Mutating a minibinder against an Acidihalobacter hydrogenase maturation protease

The target was a hydrogenase maturation protease from Acidihalobacter, possibly a single domain of it, with this sequence: MTRLAILGIGSPFGGDRIAWILVERLRRSRFAPAHDVIVETLDRPGPALLERLQCVERAILVDAVAGGCEPAAWYAEDTFARFASPLSGHAIGLAETLDLGRALGDLPALELLGLRLRADGTADPHACTAGLRLLIRRLRSLSR

The starting binder had this sequence: SEEARQALRARYVNQRAVYQEALAMTQARYEASGGDPELGEWIDLFKRAITLKEQQIREVDAM

A model of the two together, with the target as the first chain:
């Protein structure tokens, strides 16, 4: 079983790309993950997300959030599901996917990194840098 | 132990029920949407998951 997945959830539109940008920067960094860590971008919450969550011991979800006091922050699950990207038009969204995983009793240890959107839907200009710093700090802690 | 076996069986039965309810609701939404392909992908996952849970229950019963 893979120990860790880092999943950037986004879309190609507006500030919704910011989680993909962060994950791509992580891949190029010297903190690029070991062979037993999945690092992926997902264009929507969907069957692939649920399947990944069922196959790992820990998952870090990175997504854009509306609002928030910081350019990037760790969120509680209830808060994250409410504020995750407002651009979703999908029939089954992130909140529903997490609720399904919870009802199944097979969610991994879950950590939620939110990247702030501005009111016009663009990413906060400091979100990627702040988010990457938080993520790298967490990865160093997990590798100990 | 028999307690561990019964707990595992109960977990699989609950998971099957969760997937069956999700399938029923998603099938209704799929038909109402005129066959949204995204909902179709979920339906395929739910059907496969139900089949797997039925097999896992049979395996537990054979222990």
């Amino acid at each position: 079983m893979t120990r860790l997945a880092i999943l950037g959830i986004g879309s190609p539109f507006g500030g919704d790309r910011i989680a993909w940008i962060l994950v791509e920067r992580l891949r190029r960094s010297r903190f690029a993950p070991a062979h037993d860590v999945i690092v992926e971008t997902l264009d929507r919450p969907g069957p692939a997300l649920l399947e990944r969550l069922q196959c790992v011991e820990r998952a870090i979800l990175v997504d854009a959030v509306a609002g928030g006091c910081e350019p990037a922050a760790w969120y509680a699950e209830d808060t994250f599901a409410r504020f995750a990207s407002p651009l979703s038009g999908h029939a089954i969204g992130l909140a529903e996917t997490l609720d399904l995983g919870r009802a199944l009793g097979d969610l991994p240890a879950l950590e939620l990194l939110g990247l702030r959107l501005r009111a016009d839907g663009t990413a906060d200009p400091h979100a990627c840098t702040a988010g990457l710093r938080l993520l790298i700090r967490r990865l160093r802690s997990l590798s100990r | 132990s028999e307690e561990a076996r019964q707990a595992l069986r109960a977990r699989y039965v609950n998971q099957r029920a969760v997937y069956q309810e999700a399938l029923a609701m998603t099938q209704a939404r799929y038909e109402a949407s005129g066959g949204d392909p995204e909902l179709g992908e979920w339906i395929d996952l739910f059907k496969r998951a139900i089949t797997l849970k039925e097999q896992q229950i049979r395996e537990v019963d054979a222990m």

All structures and changes in binding described here were computed, not measured.

The first mutant, Y12→L with A24→P, was predicted to be far less able to bind the target than the starting design. Neither position, both in the binder's first helix, had made steady contact, yet the mutant could not be placed reliably on the target. Proline lacks the backbone NH that a helix needs, so a distorted helix was a plausible cause, although Y12→L was not tested separately.

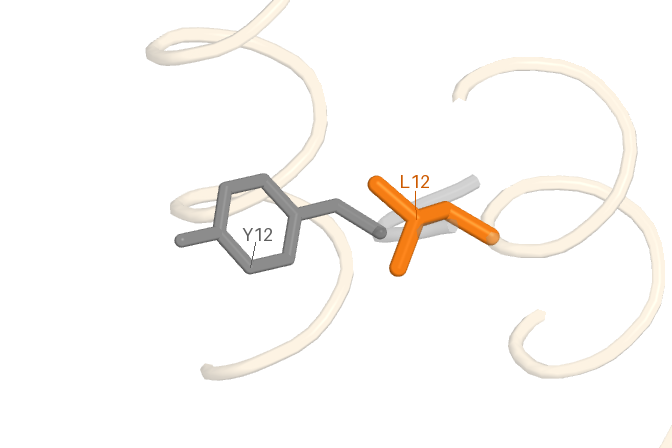
The Y12→L site, with the old side chain in gray and the new one in orange; target residues, blue in the close-ups, are too distant to appear here. Each close-up shows one of several predicted models, with close polar atoms joined by dashes; the text counts only contacts that most of the models share.

The binding prediction for E38→D with L45→Q, both in the second helix, was a gain. Binder E38 had formed a salt bridge to target R44 and a hydrogen bond to target H90, and the shorter aspartate kept only the salt bridge. Binder L45 had rested against target P47 and E51, while glutamine retained just P47. These local changes did not explain the improvement. The mutant became the current lead, and both mutations were carried forward.

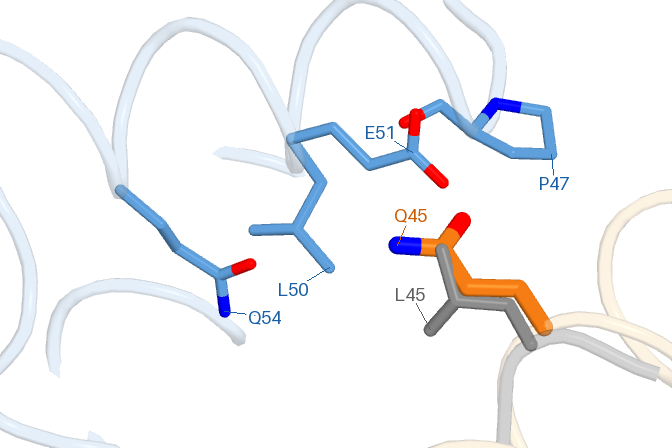
L45→Q beside target P47, L50, E51 and Q54.

Q15→K with T51→K hindered predicted binding, and the current lead stood. Binder Q15 had lain against target L104 and hydrogen-bonded to its backbone. Lysine preserved the packing but exchanged that bond for a salt bridge to target D106. Binder position 51 made no lasting contact in either form. The likelier reading was that a flexible charge pair made a poor substitute for the amide's backbone bond, though an indirect effect of T51→K remained possible.

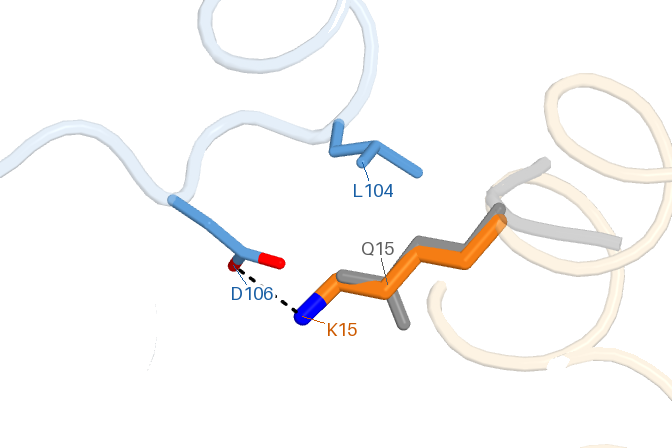
Q15→K with target L104 and D106.

With Q15→V and R29→W, the binder was expected to bind far less avidly than the current lead. In that lead, binder R29 reached from the first helix to the backbone of target loop residues H90 and A91, and paired with the charge of target E96. Tryptophan could not offer that combination of positive charge and multiple donors, nor could valine supply the hydrogen bond to target L104. No trustworthy arrangement of the complex emerged, perhaps because both polar attachments went at once.

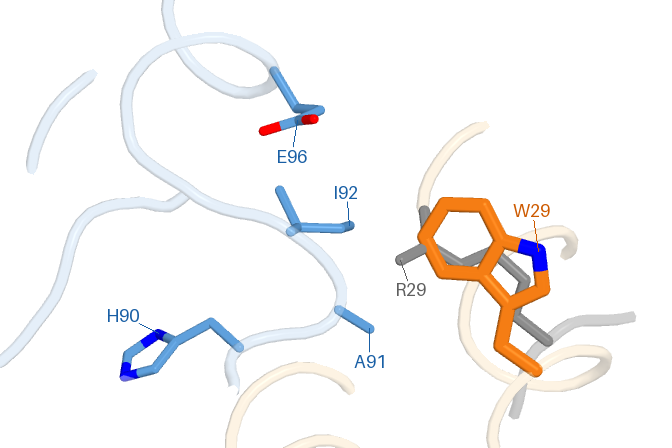
R29→W near target H90, A91, I92 and E96.

F46→I with R48→Y left the modelled hold on the target much looser. Binder F46, in the second helix, had nestled against target I92 and L100, whereas isoleucine only grazed target P47. Binder R48 had by then only marginal contact with target E51, and tyrosine found no steady partner.

The binder also shifted. Its Q15 switched its hydrogen bond from target L104 to Q54, its Y19 moved from target Q54 to E51, its R29 lost the bond to target A91, and its R11 came against target D106. The phenyl ring may have helped seat the binder on the hydrophobic surface, and the new contacts apparently did not compensate.

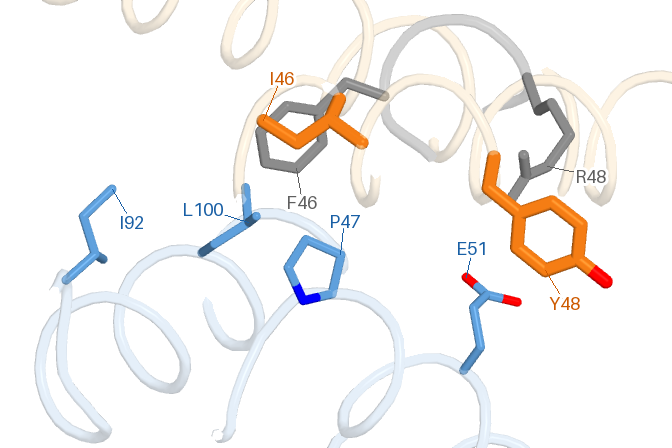
F46→I and R48→Y with target P47, E51, I92 and L100.

The mutant carrying R29→F and W42→I was predicted to be much less capable of binding. Binder W42 had spread across target G46, P47, L50 and I92, of which isoleucine reached only P47 and I92. Phenylalanine at 29 gave up the arginine's polar bonds and made no stable contact in return. The binder moved, bringing its F46 against target P47. Both reduced hydrophobic coverage and release of the target loop could have contributed.

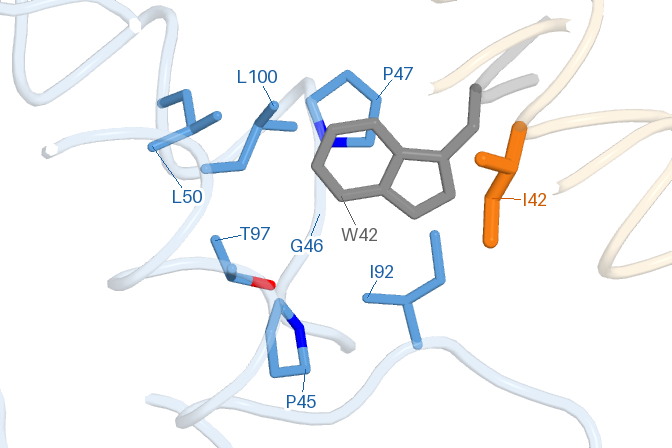
W42→I among target residues including G46, P47, L50 and I92.

For N14→W with W42→V, the prediction was a large loss of binding. Binder N14, in the first helix, had merely brushed target A103, while binder W42 was a broad packing residue. The mutant's position on the target was too uncertain to assign new contacts. Valine was probably too small to replace the indole, and its branching suits helices poorly, but the added bulk at 14 could also have interfered.

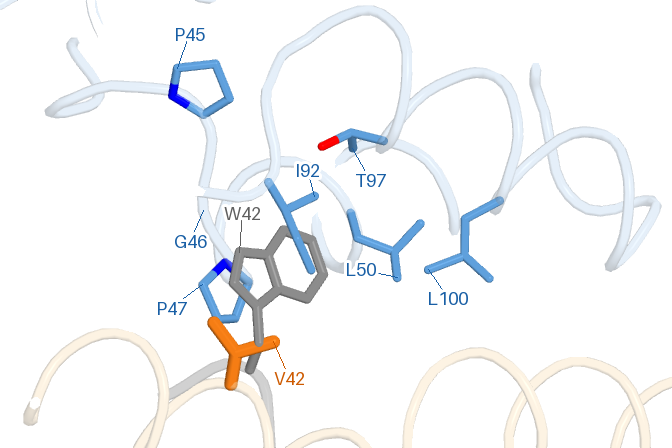
W42→V laid onto the earlier design's pose, near target G46, P47, L50 and I92.

Q15→S with R29→V severely hindered computed binding, and no dependable binding mode was found. Serine can form hydrogen bonds, but it probably lacked glutamine's reach to the backbone of target L104. Valine had neither the length nor the charge to engage the target's H90–A91 loop and E96. Small and large nonpolar residues at binder position 29 had now fared similarly, though always alongside another mutation.

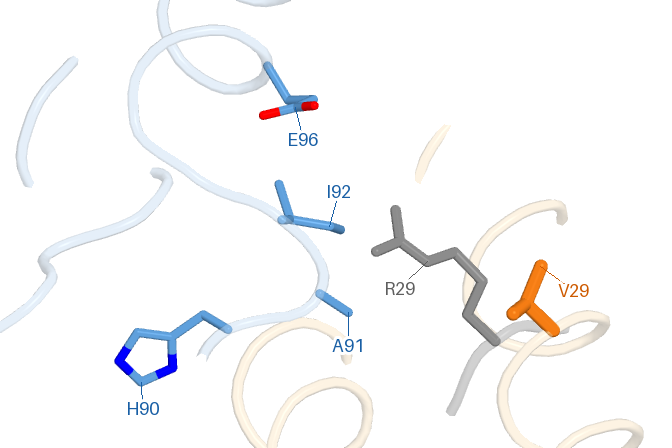
R29→V with target H90, A91, I92 and E96.

With R29→Q and F46→W, the binder was expected to engage the target much less avidly, and its placement was unresolved. Glutamine remained polar but was shorter than arginine and could not form the salt bridge to target E96. Tryptophan remained aromatic but may have been too wide for the space binder F46 occupied against target I92 and L100. Keeping the broad chemical class at both sites was not enough.

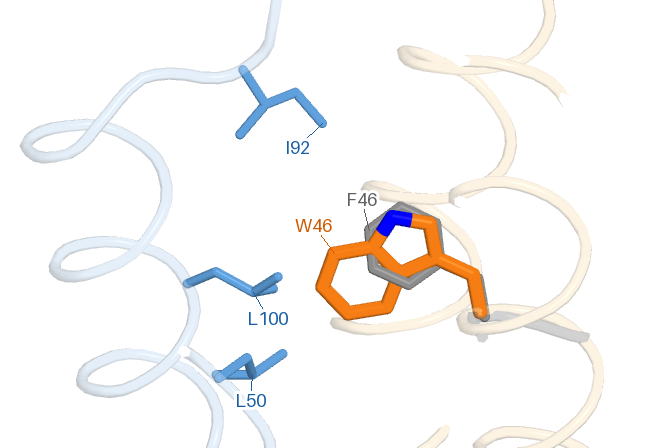
F46→W overlaid on the earlier design's pose, beside target L50, I92 and L100.

Q15→E with W42→Y made the predicted grip far looser than that of the current lead, with no reliable model of the complex. Glutamate matches glutamine in size but normally cannot donate a hydrogen bond, and it would have put a negative charge near target D106. Tyrosine offered a smaller ring and a hydroxyl where tryptophan had covered the nonpolar patch around target P47 and L50. Either could have been costly.

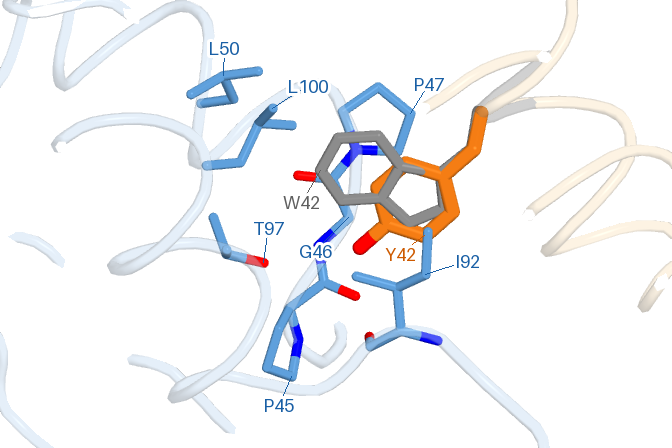
W42→Y superimposed on the earlier design's pose, with target neighbours including P47, L50 and I92.

The Y19→H and R29→M mutant was computed to be far less able to bind. Binder Y19, a turn along the first helix from Q15, had hydrogen-bonded to target Q54 while leaning on target L104. Histidine may have been too short to do both, and methionine mimicked arginine's flexible stem without its charged tip. These remained inferences, since the mutant had no well-defined place on the target.

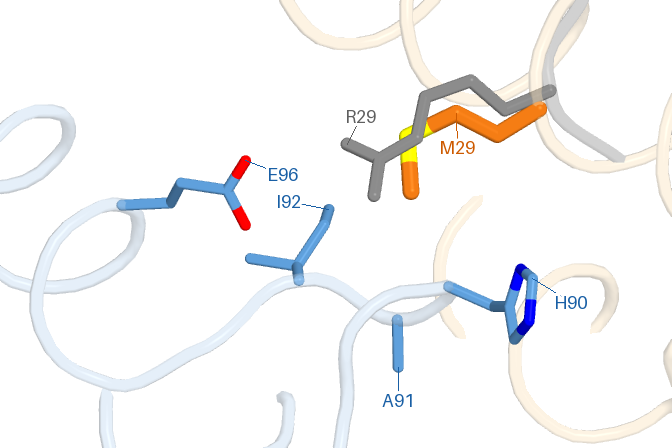
R29→M laid onto the earlier design's pose, next to target H90, A91, I92 and E96.

The predicted result for Q15→G with Y19→E was a heavy loss of binding, again without a credible docked structure. Both of the original binder side chains had contacted target L104. Glycine removed one entirely and may have loosened the helix, while glutamate replaced the other's aromatic face with a charge ill suited to lying against leucine.

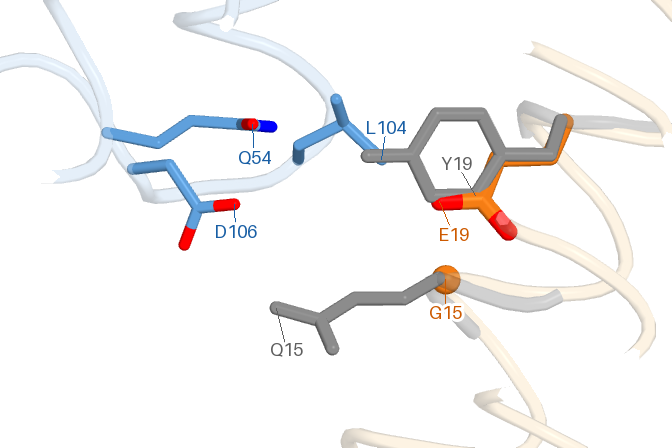
Q15→G and Y19→E overlaid on the earlier design's pose, with target Q54, L104 and D106.

A22→W with Q45→F helped predicted binding. Binder A22, in the first helix, had scarcely reached target L100, whereas tryptophan lay across target I92, E96, D99 and L100. On the second helix, phenylalanine kept the glutamine's contact with target P47 and added L50 and E51. Both rings appeared to cover surface that had been underused, though their contributions could not be separated. The gain came even though binder D38 lost its salt bridge to target R44, and binder R29 now held only the backbone of target A91. This mutant became the current lead, with both mutations retained.

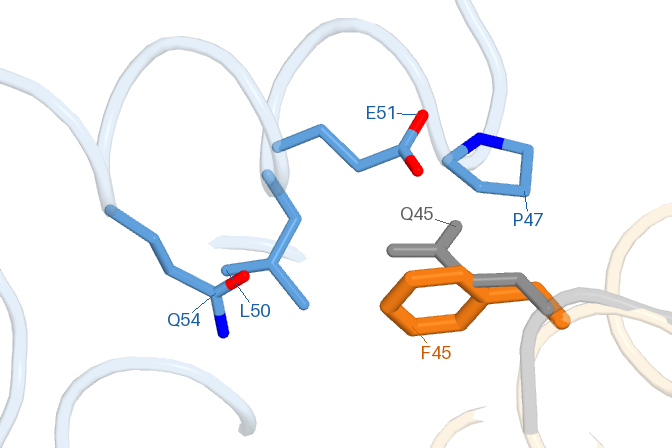
Q45→F beside target P47, L50, E51 and Q54.

With Q15→D and F45→Y, the binder was predicted to bind far less avidly than this new lead, and it could not be positioned with any certainty. Aspartate, short and negatively charged, was poorly equipped to replace the amide's bond to target L104. Tyrosine added a hydroxyl to a ring that had sat against target P47, L50 and E51, where it may have been awkward to accommodate. Polarity at 45 was not itself prohibitive, since the previous lead had carried glutamine there.

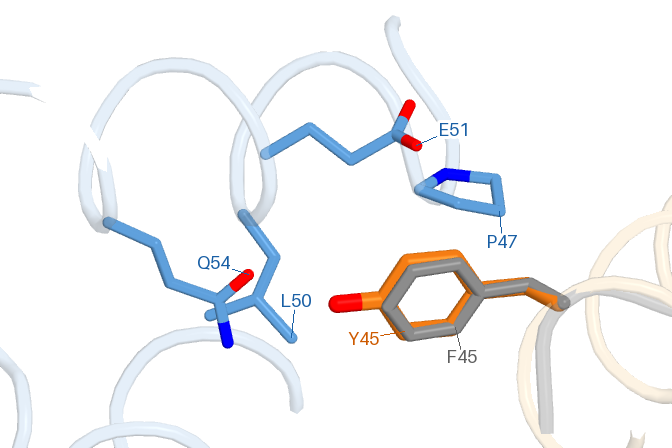
F45→Y superimposed on the earlier design's pose, near target P47, L50, E51 and Q54.

R29→Y with W42→F loosened the modelled hold. Tyrosine lost the arginine's bond to target A91 and found no consistent partner. Phenylalanine at 42 still met target G46, P47 and I92, and picked up A91, but no longer reached L50. Binder F45 likewise traded target L50 for A48, binder Y19 lost its bond to target Q54, and binder E41 came off target P47. A new salt bridge from binder R11 and a hydrogen bond from binder Q15, both to target D106, apparently fell short of offsetting this. The retained aromatic packing may have limited the damage, but so may the improved lead on which this mutant was built.

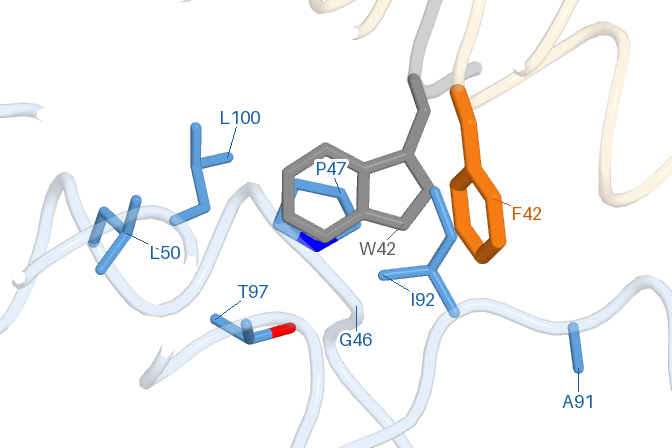
W42→F among target residues including G46, P47, L50, A91 and I92.

The V18→L and D38→N mutant was predicted to be about as able to bind as the current lead, which was kept. In the first helix, leucine touched target A103 and L104 just as valine had. Binder D38 had no steady partner, while asparagine hydrogen-bonded to the backbone of target P45 and I92 and lay against A91. Binder R29 and S33 gained contacts with target H90, and binder W42 with target T97, while binder F46 lost target I92. It was unclear why these additions brought no net benefit.

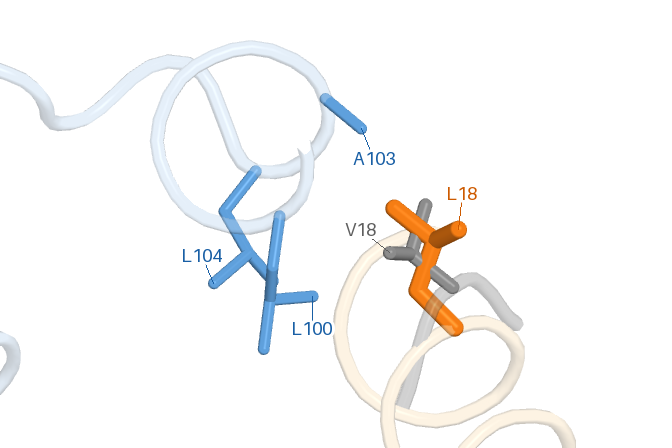
V18→L with target L100, A103 and L104.

The best design overall carried A22→W, E38→D and L45→F, the last reached by way of glutamine. It was predicted to bind far better than the starting design, with a confidently modelled interface, and had this sequence: SEEARQALRARYVNQRAVYQEWLAMTQARYEASGGDPDLGEWIDFFKRAITLKEQQIREVDAM

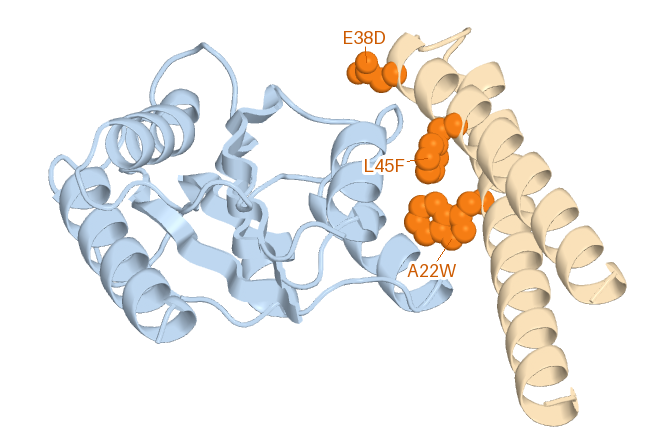
The whole final complex, with the target in pale blue, the binder in pale orange and the side chains that differ from the start as orange spheres.

Because mutations always came in pairs, the preferences at single positions remained inferences. The predictions favored an aromatic cluster of binder W22, W42, F45 and F46 over the hydrophobic surface formed by target P47, L50, I92 and L100. Around it, they favored binder side chains able to reach particular hydrogen-bond partners: glutamine at 15 for the backbone of target L104, tyrosine at 19 for target Q54, and arginine at 29 for the backbone of target A91. Valine or leucine suited binder position 18, against target A103 and L104, while position 38 accepted several polar residues and its salt bridge appeared dispensable.

The predictions disfavored mutants that shrank binder W42, reshaped F46, added a hydroxyl to F45, replaced any of those hydrogen-bonding residues or put proline within the first helix. They favored covering more of the hydrophobic surface with the central hydrogen bonds intact, whereas new salt bridges to target D106 never accompanied a gain.